Designing a minibinder against NrdR from Ehrlichia canis

The target is the transcriptional repressor NrdR, and the binder is a 92-residue helical miniprotein.

Target sequence: MKCPFCNNINTQVKDSRAIEDDILIRRRRICLVCNSRFTTIEKLLLRSFMVIKKNGETEPFNKQKLLSSILIATKKRPVSHEGINVMVNNIFYELEGKKENAVPTDVIGKMVMDNLFKLDKVAYVRFASVYMNFKNINDFSNIIAKIINEQIL

Starting design: GESEKEKFLKELAEDKAENGKKTIIAALRKAMNENFSEEMNEVAEEFIAILKEVKDGDEEGFNRLIELLEELIELAEKQKAEEEEEEEEEQQ

Structure prediction before any mutation:
Amino acid sequence: MKCPFCNNINTQVKDSRAIEDDILIRRRRICLVCNSRFTTIEKLLLRSFMVIKKNGETEPFNKQKLLSSILIATKKRPVSHEGINVMVNNIFYELEGKKENAVPTDVIGKMVMDNLFKLDKVAYVRFASVYMNFKNINDFSNIIAKIINEQIL
Amino acid sequence: GESEKEKFLKELAEDKAENGKKTIIAALRKAMNENFSEEMNEVAEEFIAILKEVKDGDEEGFNRLIELLEELIELAEKQKAEEEEEEEEEQQ
């Protein structure tokens, strides 16, 4: 790897350490020409997967789009930004661990709802109202009864 | 025949929907009798009134029910926070 200070390629790895739950490898390096030290991070590049929308169209999975939808649902709620990031990362890694090229939005939506139910019931309701697009009493009743029994009673 | 199967499935779905509403209303009525503030009772009564009349496809009705549920959850959280503050002050 080229030294960022003197541009010489004569550099050496001195230490390697797994970080962020073994997802990243941090490597400390030294330039053998100018003796500068620098750090690099190595990450696994996984194949992108597609999201199958309800209309049958596909698009690449966008982690930032998912994060944004969850942030809207949790607006003004006592949920930390770090907690939301952890949830999004866990959903992303679970979906990448599947060997499927495409994942229906219903699967992703259910995973988000299951996590939000544990974090904040108002955020769960907000997300569910958009995701489920409550148009029938049975879908509404199943979700709302659970919240009333567990949060209000 | 197929016509009778379709009729049976429709009636089953209608019965399930009414049972779902009754379950929700019963849970709210119990809570209103035991733990709800006057403000929470008012929100819960409006929720029940709308729930009784809502039908499949009534997007405005469902949106209103969601708003009332969010308000009810927030009121419950506020009441709990106020009770905790009062307990701390009494212990001082």
């Amino acid at each position: 790897m080229k030294c960022p200070f003197c541009n010489n390629i004569n550099t050496q790895v001195k230490d390697s350490r797994a970080i962020e739950d073994d997802i990243l490898i941090r490597r400390r390096r030294i330039c053998l020409v100018c003796n500068s030290r620098f750090t690099t991070i190595e990450k696994l590049l996984l194949r992108s997967f597609m999201v199958i929308k309800k209309n049958g169209e596909t698009e690449p999975f966008n982690k930032q789009k998912l994060l944004s939808s969850i942030l809207i649902a949790t607006k003004k709620r006592p949920v930390s930004h770090e907690g939301i990031n952890v949830m999004v990362n866990n959903i992303f890694y679970e979906l990448e661990g599947k060997k499927e090229n495409a994942v229906p939005t219903d699967v992703i939506g259910k995973m988000v709802m299951d996590n939000l139910f544990k974090l904040d019931k108002v955020a769960y309701v907000r997300f569910a109202s958009v995701y489920m697009n409550f148009k029938n009493i049975n879908d509404f009743s199943n979700i709302i009864a659970k919240i009333i029994n567990e949060q209000i009673l | 025949g197929e016509s009778e199967k379709e009729k049976f499935l429709k009636e089953l779905a209608e019965d399930k929907a009414e049972n779902g509403k009754k379950t929700i209303i019963a849970a709210l009525r119990k809570a209103m009798n035991e733990n709800f503030s006057e403000e929470m009772n008012e929100v819960a009564e409006e929720f029940i009134a709308i729930l009784k009349e809502v039908k499949d496809g009534d997007e405005e009705g469902f949106n209103r029910l969601i708003e009332l549920l969010e308000e009810l959850i927030e009121l419950a959280e506020k009441q709990k926070a106020e009770e905790e503050e009062e307990e701390e002050e009494e212990q001082q």

The binder rests mainly on helices 1 and 3. From helix 3, Phe62, Leu65, Ile66, Leu69 and Ile73 cover a largely nonpolar target surface that includes Val122, Val125, Phe140 and Ile144. Binder Glu70 and Glu77 form salt bridges with target Arg126 and Arg77. Helix 1 runs along target Ile137, Ser141 and Ile148, while binder loop residues Asp56 and Gly57 hydrogen-bond to the target backbone.

All structures and binding outcomes here are computed, and none has been measured. Edits always refer to the binder.

1. Q: In helix 3, Leu65 touches target Phe140. After L65F, is the binder predicted to bind more or less avidly? A: Apparently neither. Phe65 meets target Ile144 instead, and binder Phe47 loses Phe140. One nonpolar contact seems to be traded for another, and Leu65 stays.

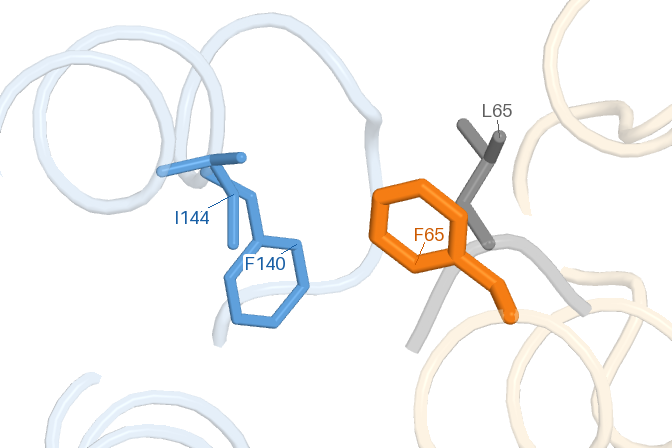
L65F beside target Phe140 and Ile144, with the old side chain gray, the new one orange and target residues blue. Only one of the repeated predictions is pictured each time, with dashes for its possible hydrogen bonds; a bond that most other predictions lack is treated as absent in the text.

2. Q: Ile73, in helix 3, contacts target Val122, Ile147 and Gln151. What happens to predicted binding with I73V? A: It probably stays level. The shorter valine keeps only Val122, which suggests that the extra reach adds little here. The edit is not kept.

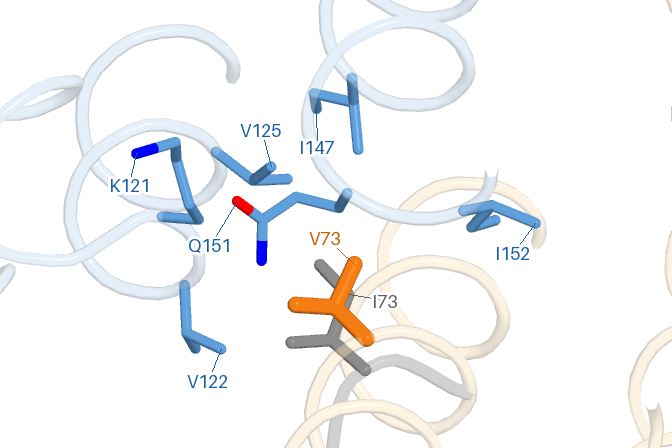
I73V with target Val122, Ile147 and Gln151.

3. Q: Lys21 in helix 1 touches target Ile137, and loop Gly57 makes a backbone hydrogen bond with target Lys135. Ile66 in helix 3 lies against target Val125, Ser129, Phe134 and Phe140. Can K21H/G57W/I66T out-bind the best design so far? A: No, the prediction is a tie. His21 only grazes Ile137, Trp57 trades the hydrogen bond for contact with Ile137, and Thr66 retains just Ser129. Gains elsewhere, such as binder Phe47 reaching target Ile144, may offset the losses. None of these edits is kept.

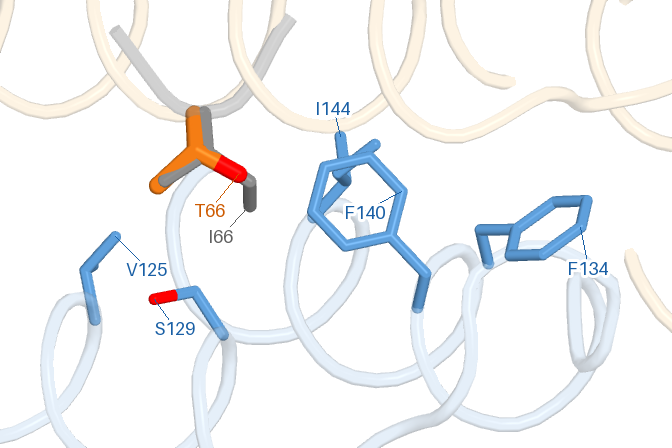
I66T with target Val125, Ser129, Phe134 and Phe140.

4. Q: Glu74, in helix 3, only brushes target Arg77 and Val122. If we make E74N, do we lose predicted affinity? A: No, we gain it. Asn74 hydrogen-bonds to Arg77, and turning a marginal contact into a definite polar one may explain the gain. This becomes the best design so far.

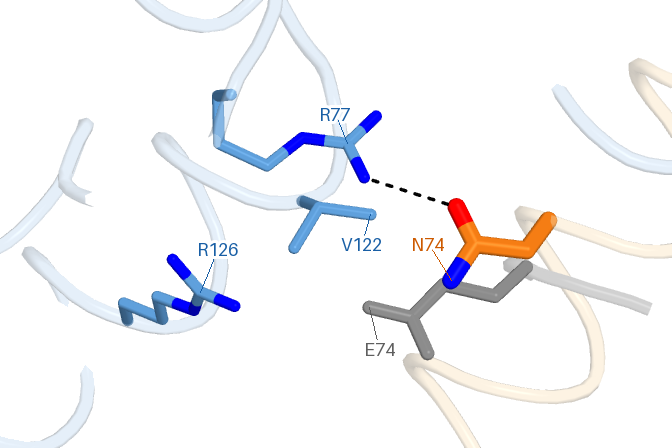
E74N near target Arg77, Val122 and Arg126.

5. Q: Ala27, in helix 1, makes glancing contact with target Ile148 and Asn149. Which is predicted to bind more tightly, the A27V variant or the best design so far? A: The best design so far, so Ala27 stays. Val27 settles against Ile148 and binder Ala31 regains target Leu153, so the contacts do not explain the decline. A β-branched side chain may suit this helix less well than alanine.

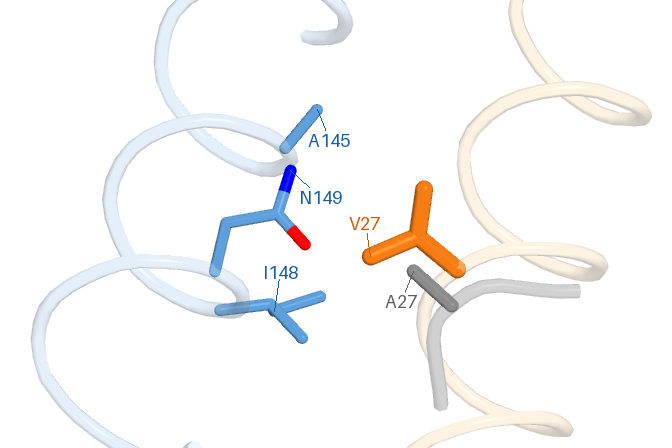
A27V beside target Ala145, Ile148 and Asn149.

6. Q: Lys21 and loop Val54 both touch target Ile137, while Leu72 in helix 3 now has no stable partner. What verdict would you give K21R/V54Y/L72F? A: Unfavourable; predicted binding goes down, and the edits are dropped. Tyr54 keeps Ile137, Arg21 loses it, and Phe72 just grazes target Gln151. Binder Ala17 and Phe62 also lose Ile137. The larger side chains may disturb the fit there, though no single edit can be blamed.

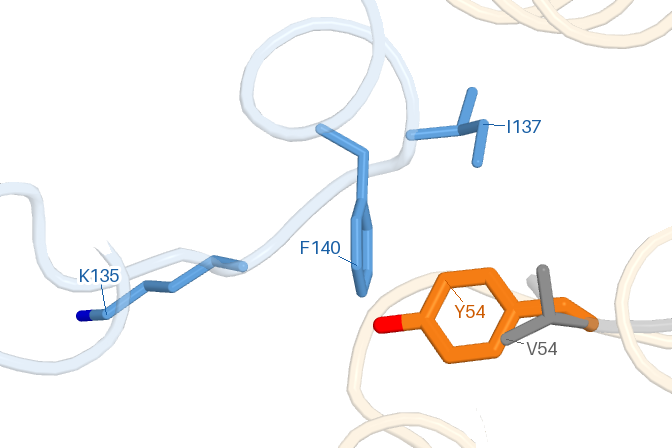
V54Y with target Lys135, Ile137 and Phe140.

7. Q: Glu70, in helix 3, touches target Val122 and forms a salt bridge with Arg126. After E70I, is binding predicted to be more or less avid? A: More avid, it seems. Ile70 gives up the salt bridge but lies against both Val122 and Val125. Covering these nonpolar side chains is probably worth more than an ion pair that competes with water. E70I is carried forward alongside E74N.

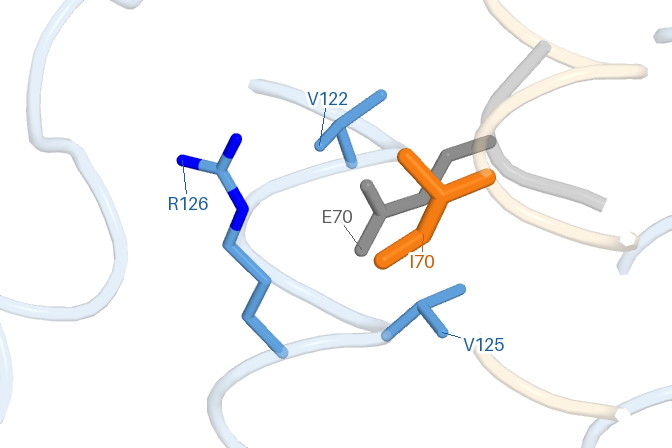
E70I with target Val122, Val125 and Arg126.

8. Q: Ala27 now rests on target Ile148, Ile70 covers Val122 and Val125, and Asn74 hydrogen-bonds to Arg77. What happens to predicted binding with A27K/I70E/N74E? A: It probably deteriorates. Lys27 hydrogen-bonds to target Asn149, and Glu70 and Glu74 pair with Arg126 and Arg77. The lost nonpolar contacts with Ile148 and Val125 may outweigh these bonds, which would agree with round 7, but the edits cannot be separated. All are discarded.

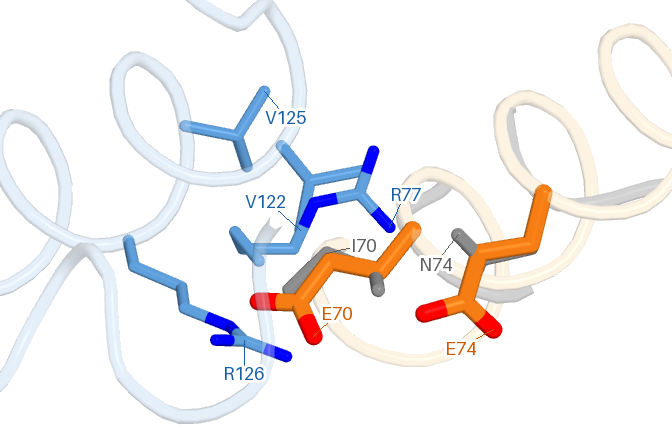
I70E/N74E with target Arg77, Val122, Val125 and Arg126.

9. Q: Phe47 in helix 2 touches target Phe140. In helix 3, Phe62 spans target Phe134 through Ile137 as well as Phe140, and Ile73 meets Lys121, Val122 and Ile147. Can F47V/F62L/I73Y out-bind the best design so far? A: No, it is predicted to fall far short and is dropped. The variant cannot be placed reliably on the target, so its contacts are unknown. Shrinking both aromatics around Phe140 could hollow out the interface, and Tyr73 could crowd its site.

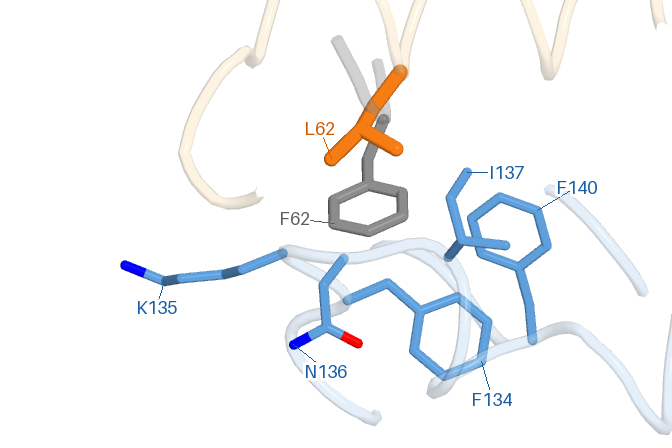
F62L with target Phe134, Lys135, Asn136, Ile137 and Phe140.

10. Q: Leu51, in helix 2, lightly touches target Ile137 and Phe140. If we make L51S, do we lose predicted affinity? A: Yes, it falls, and Leu51 stays. Ser51 has no lasting contact, while binder Ala17 loses Ile137 and Phe47 loses Phe140. The leucine probably supports the packing around it in a way that a small polar residue cannot.

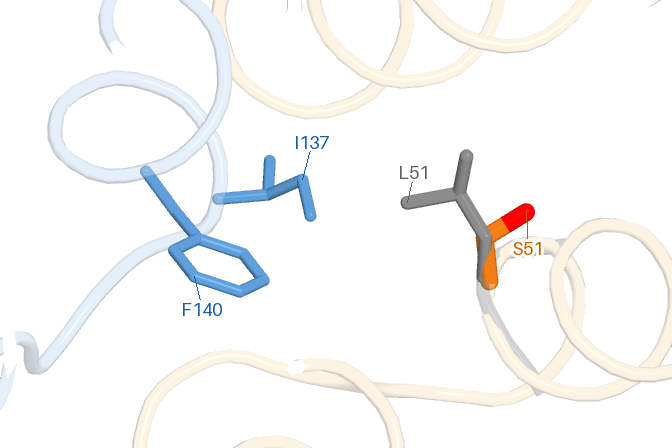
L51S near target Ile137 and Phe140.

11. Q: Gly20, in helix 1, skims target Ser141. Which is predicted to bind more tightly, the G20S variant or the best design so far? A: Neither; they look equivalent. Ser20 hydrogen-bonds to target Asn138, but the backbone of binder Ala17 stops doing so. The exchange seems even, and the edit is not kept.

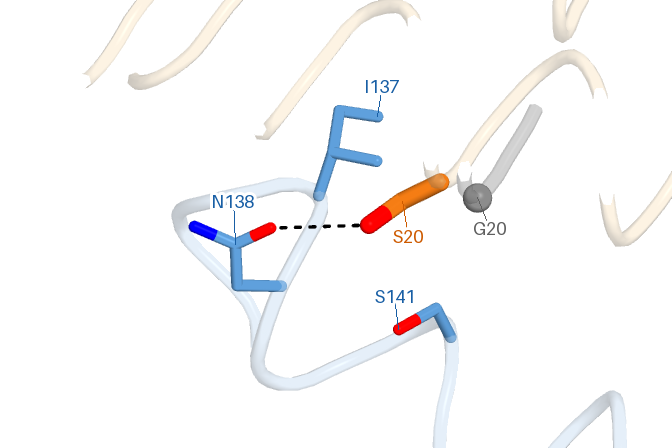
G20S with target Ile137, Asn138 and Ser141.

12. Q: Leu51 still sits at the edge of target Ile137 and Phe140. What verdict would you give L51P? A: Strongly unfavourable; predicted binding goes far down, and no dependable bound arrangement emerges. Proline cannot donate a backbone hydrogen bond, so it probably distorts helix 2 besides removing the leucine's support. Leu51 stays.

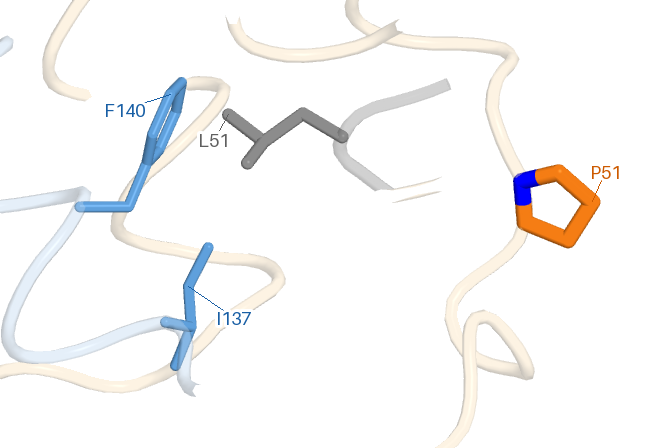
L51P laid onto the earlier design's pose, near target Ile137 and Phe140.

13. Q: Thr23, in helix 1, has no regular contact with the target. After T23S, is binding predicted to be more or less avid? A: Apparently neither. Ser23 also stays clear of the target, so this conservative edit probably has little to act on. It is not kept.

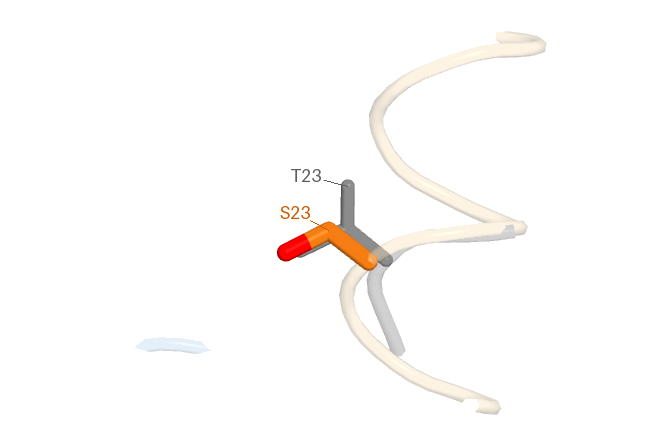
T23S, with no target residue close enough to be drawn.

14. Q: Gly20 skims target Ser141, Ile66 lies against Val125, Ser129, Phe134 and Phe140, and Asn74 hydrogen-bonds to Arg77. What happens to predicted binding with G20S/I66Y/N74E? A: It probably improves, and all three edits are carried forward. Tyr66 keeps Val125, Ser129 and Phe140, reaches target Ile143 and hydrogen-bonds to the backbone of Phe134. Glu74 forms a salt bridge with Arg77, Ser20 grazes Ile137 and Ser141, and binder Asn63 gains a hydrogen bond to target Lys135. Tyrosine's ring and hydroxyl make it a plausible contributor, especially as G20S alone looked neutral, but no round isolates it.

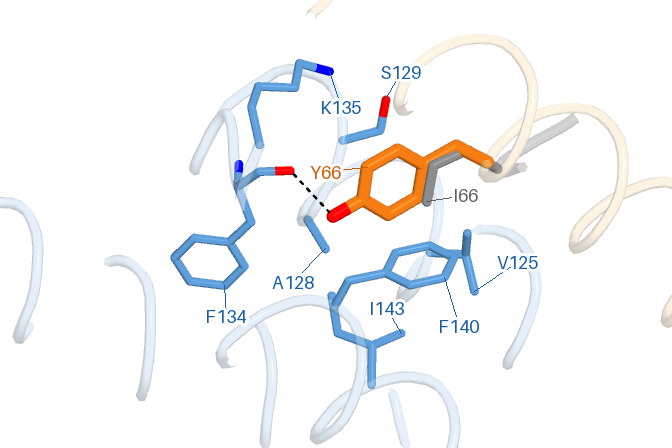
I66Y among target Val125, Ser129, Phe134, Phe140 and Ile143.

15. Q: In helix 3, Asn63 hydrogen-bonds to target Lys135, Ile73 touches Lys121, Val122, Ile147 and Ile152, and Glu74 pairs with Arg77. Can N63E/I73Y/E74F out-bind the best design so far? A: No, it is predicted to fall far short and is dropped. Glu63 scarcely reaches Lys135, Tyr73 adds target Leu153, and Phe74 leaves Arg77 for Val122, which binder Ile70 loses. Lost polar bonds and aromatic crowding could both contribute. I73Y also appears in round 9, but is never tried alone.

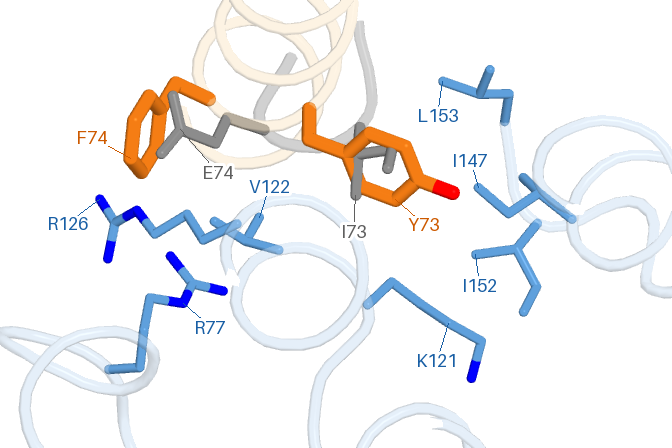
I73Y/E74F with target Arg77, Lys121, Val122, Ile147, Ile152 and Leu153.

The best design overall comes from round 14. It differs from the start by G20S/I66Y/E70I, with position 74 back at glutamate. It is predicted to bind far better than the start, and its interface is modelled with confidence.

Final design: GESEKEKFLKELAEDKAENSKKTIIAALRKAMNENFSEEMNEVAEEFIAILKEVKDGDEEGFNRLYELLIELIELAEKQKAEEEEEEEEEQQ

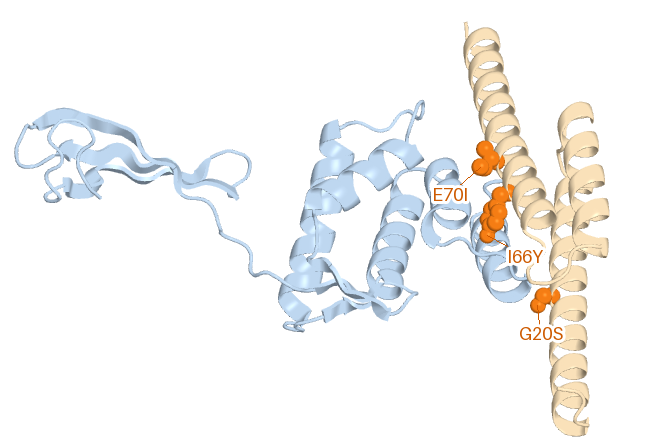
The final complex, with the target pale blue, the binder pale orange and the side chains that differ from the start as orange spheres.

The predictions favor a binder that covers target Val122, Val125, Phe140 and Ile144 with nonpolar side chains. Binder Phe47, Phe62, Leu65 and Leu69 supply much of that cover, with Leu51 apparently supporting it. Position 70 does better with isoleucine than with a salt-bridging glutamate, and position 73 accepts isoleucine or valine. At 66, the best combination has a tyrosine that both fills space and hydrogen-bonds to the target backbone.

Around this core, the favored designs keep polar partners: Asn or Glu at 74 and Glu77 for target Arg77, with Asp56 and Gly57 against the target backbone at Ile137 and Lys135. The predictions argue against serine or proline at 51 and valine in place of Ala27. Less certainly, because these edits come only in groups, they also warn against tyrosine at 73, phenylalanine at 74 and shrinking Phe47 and Phe62.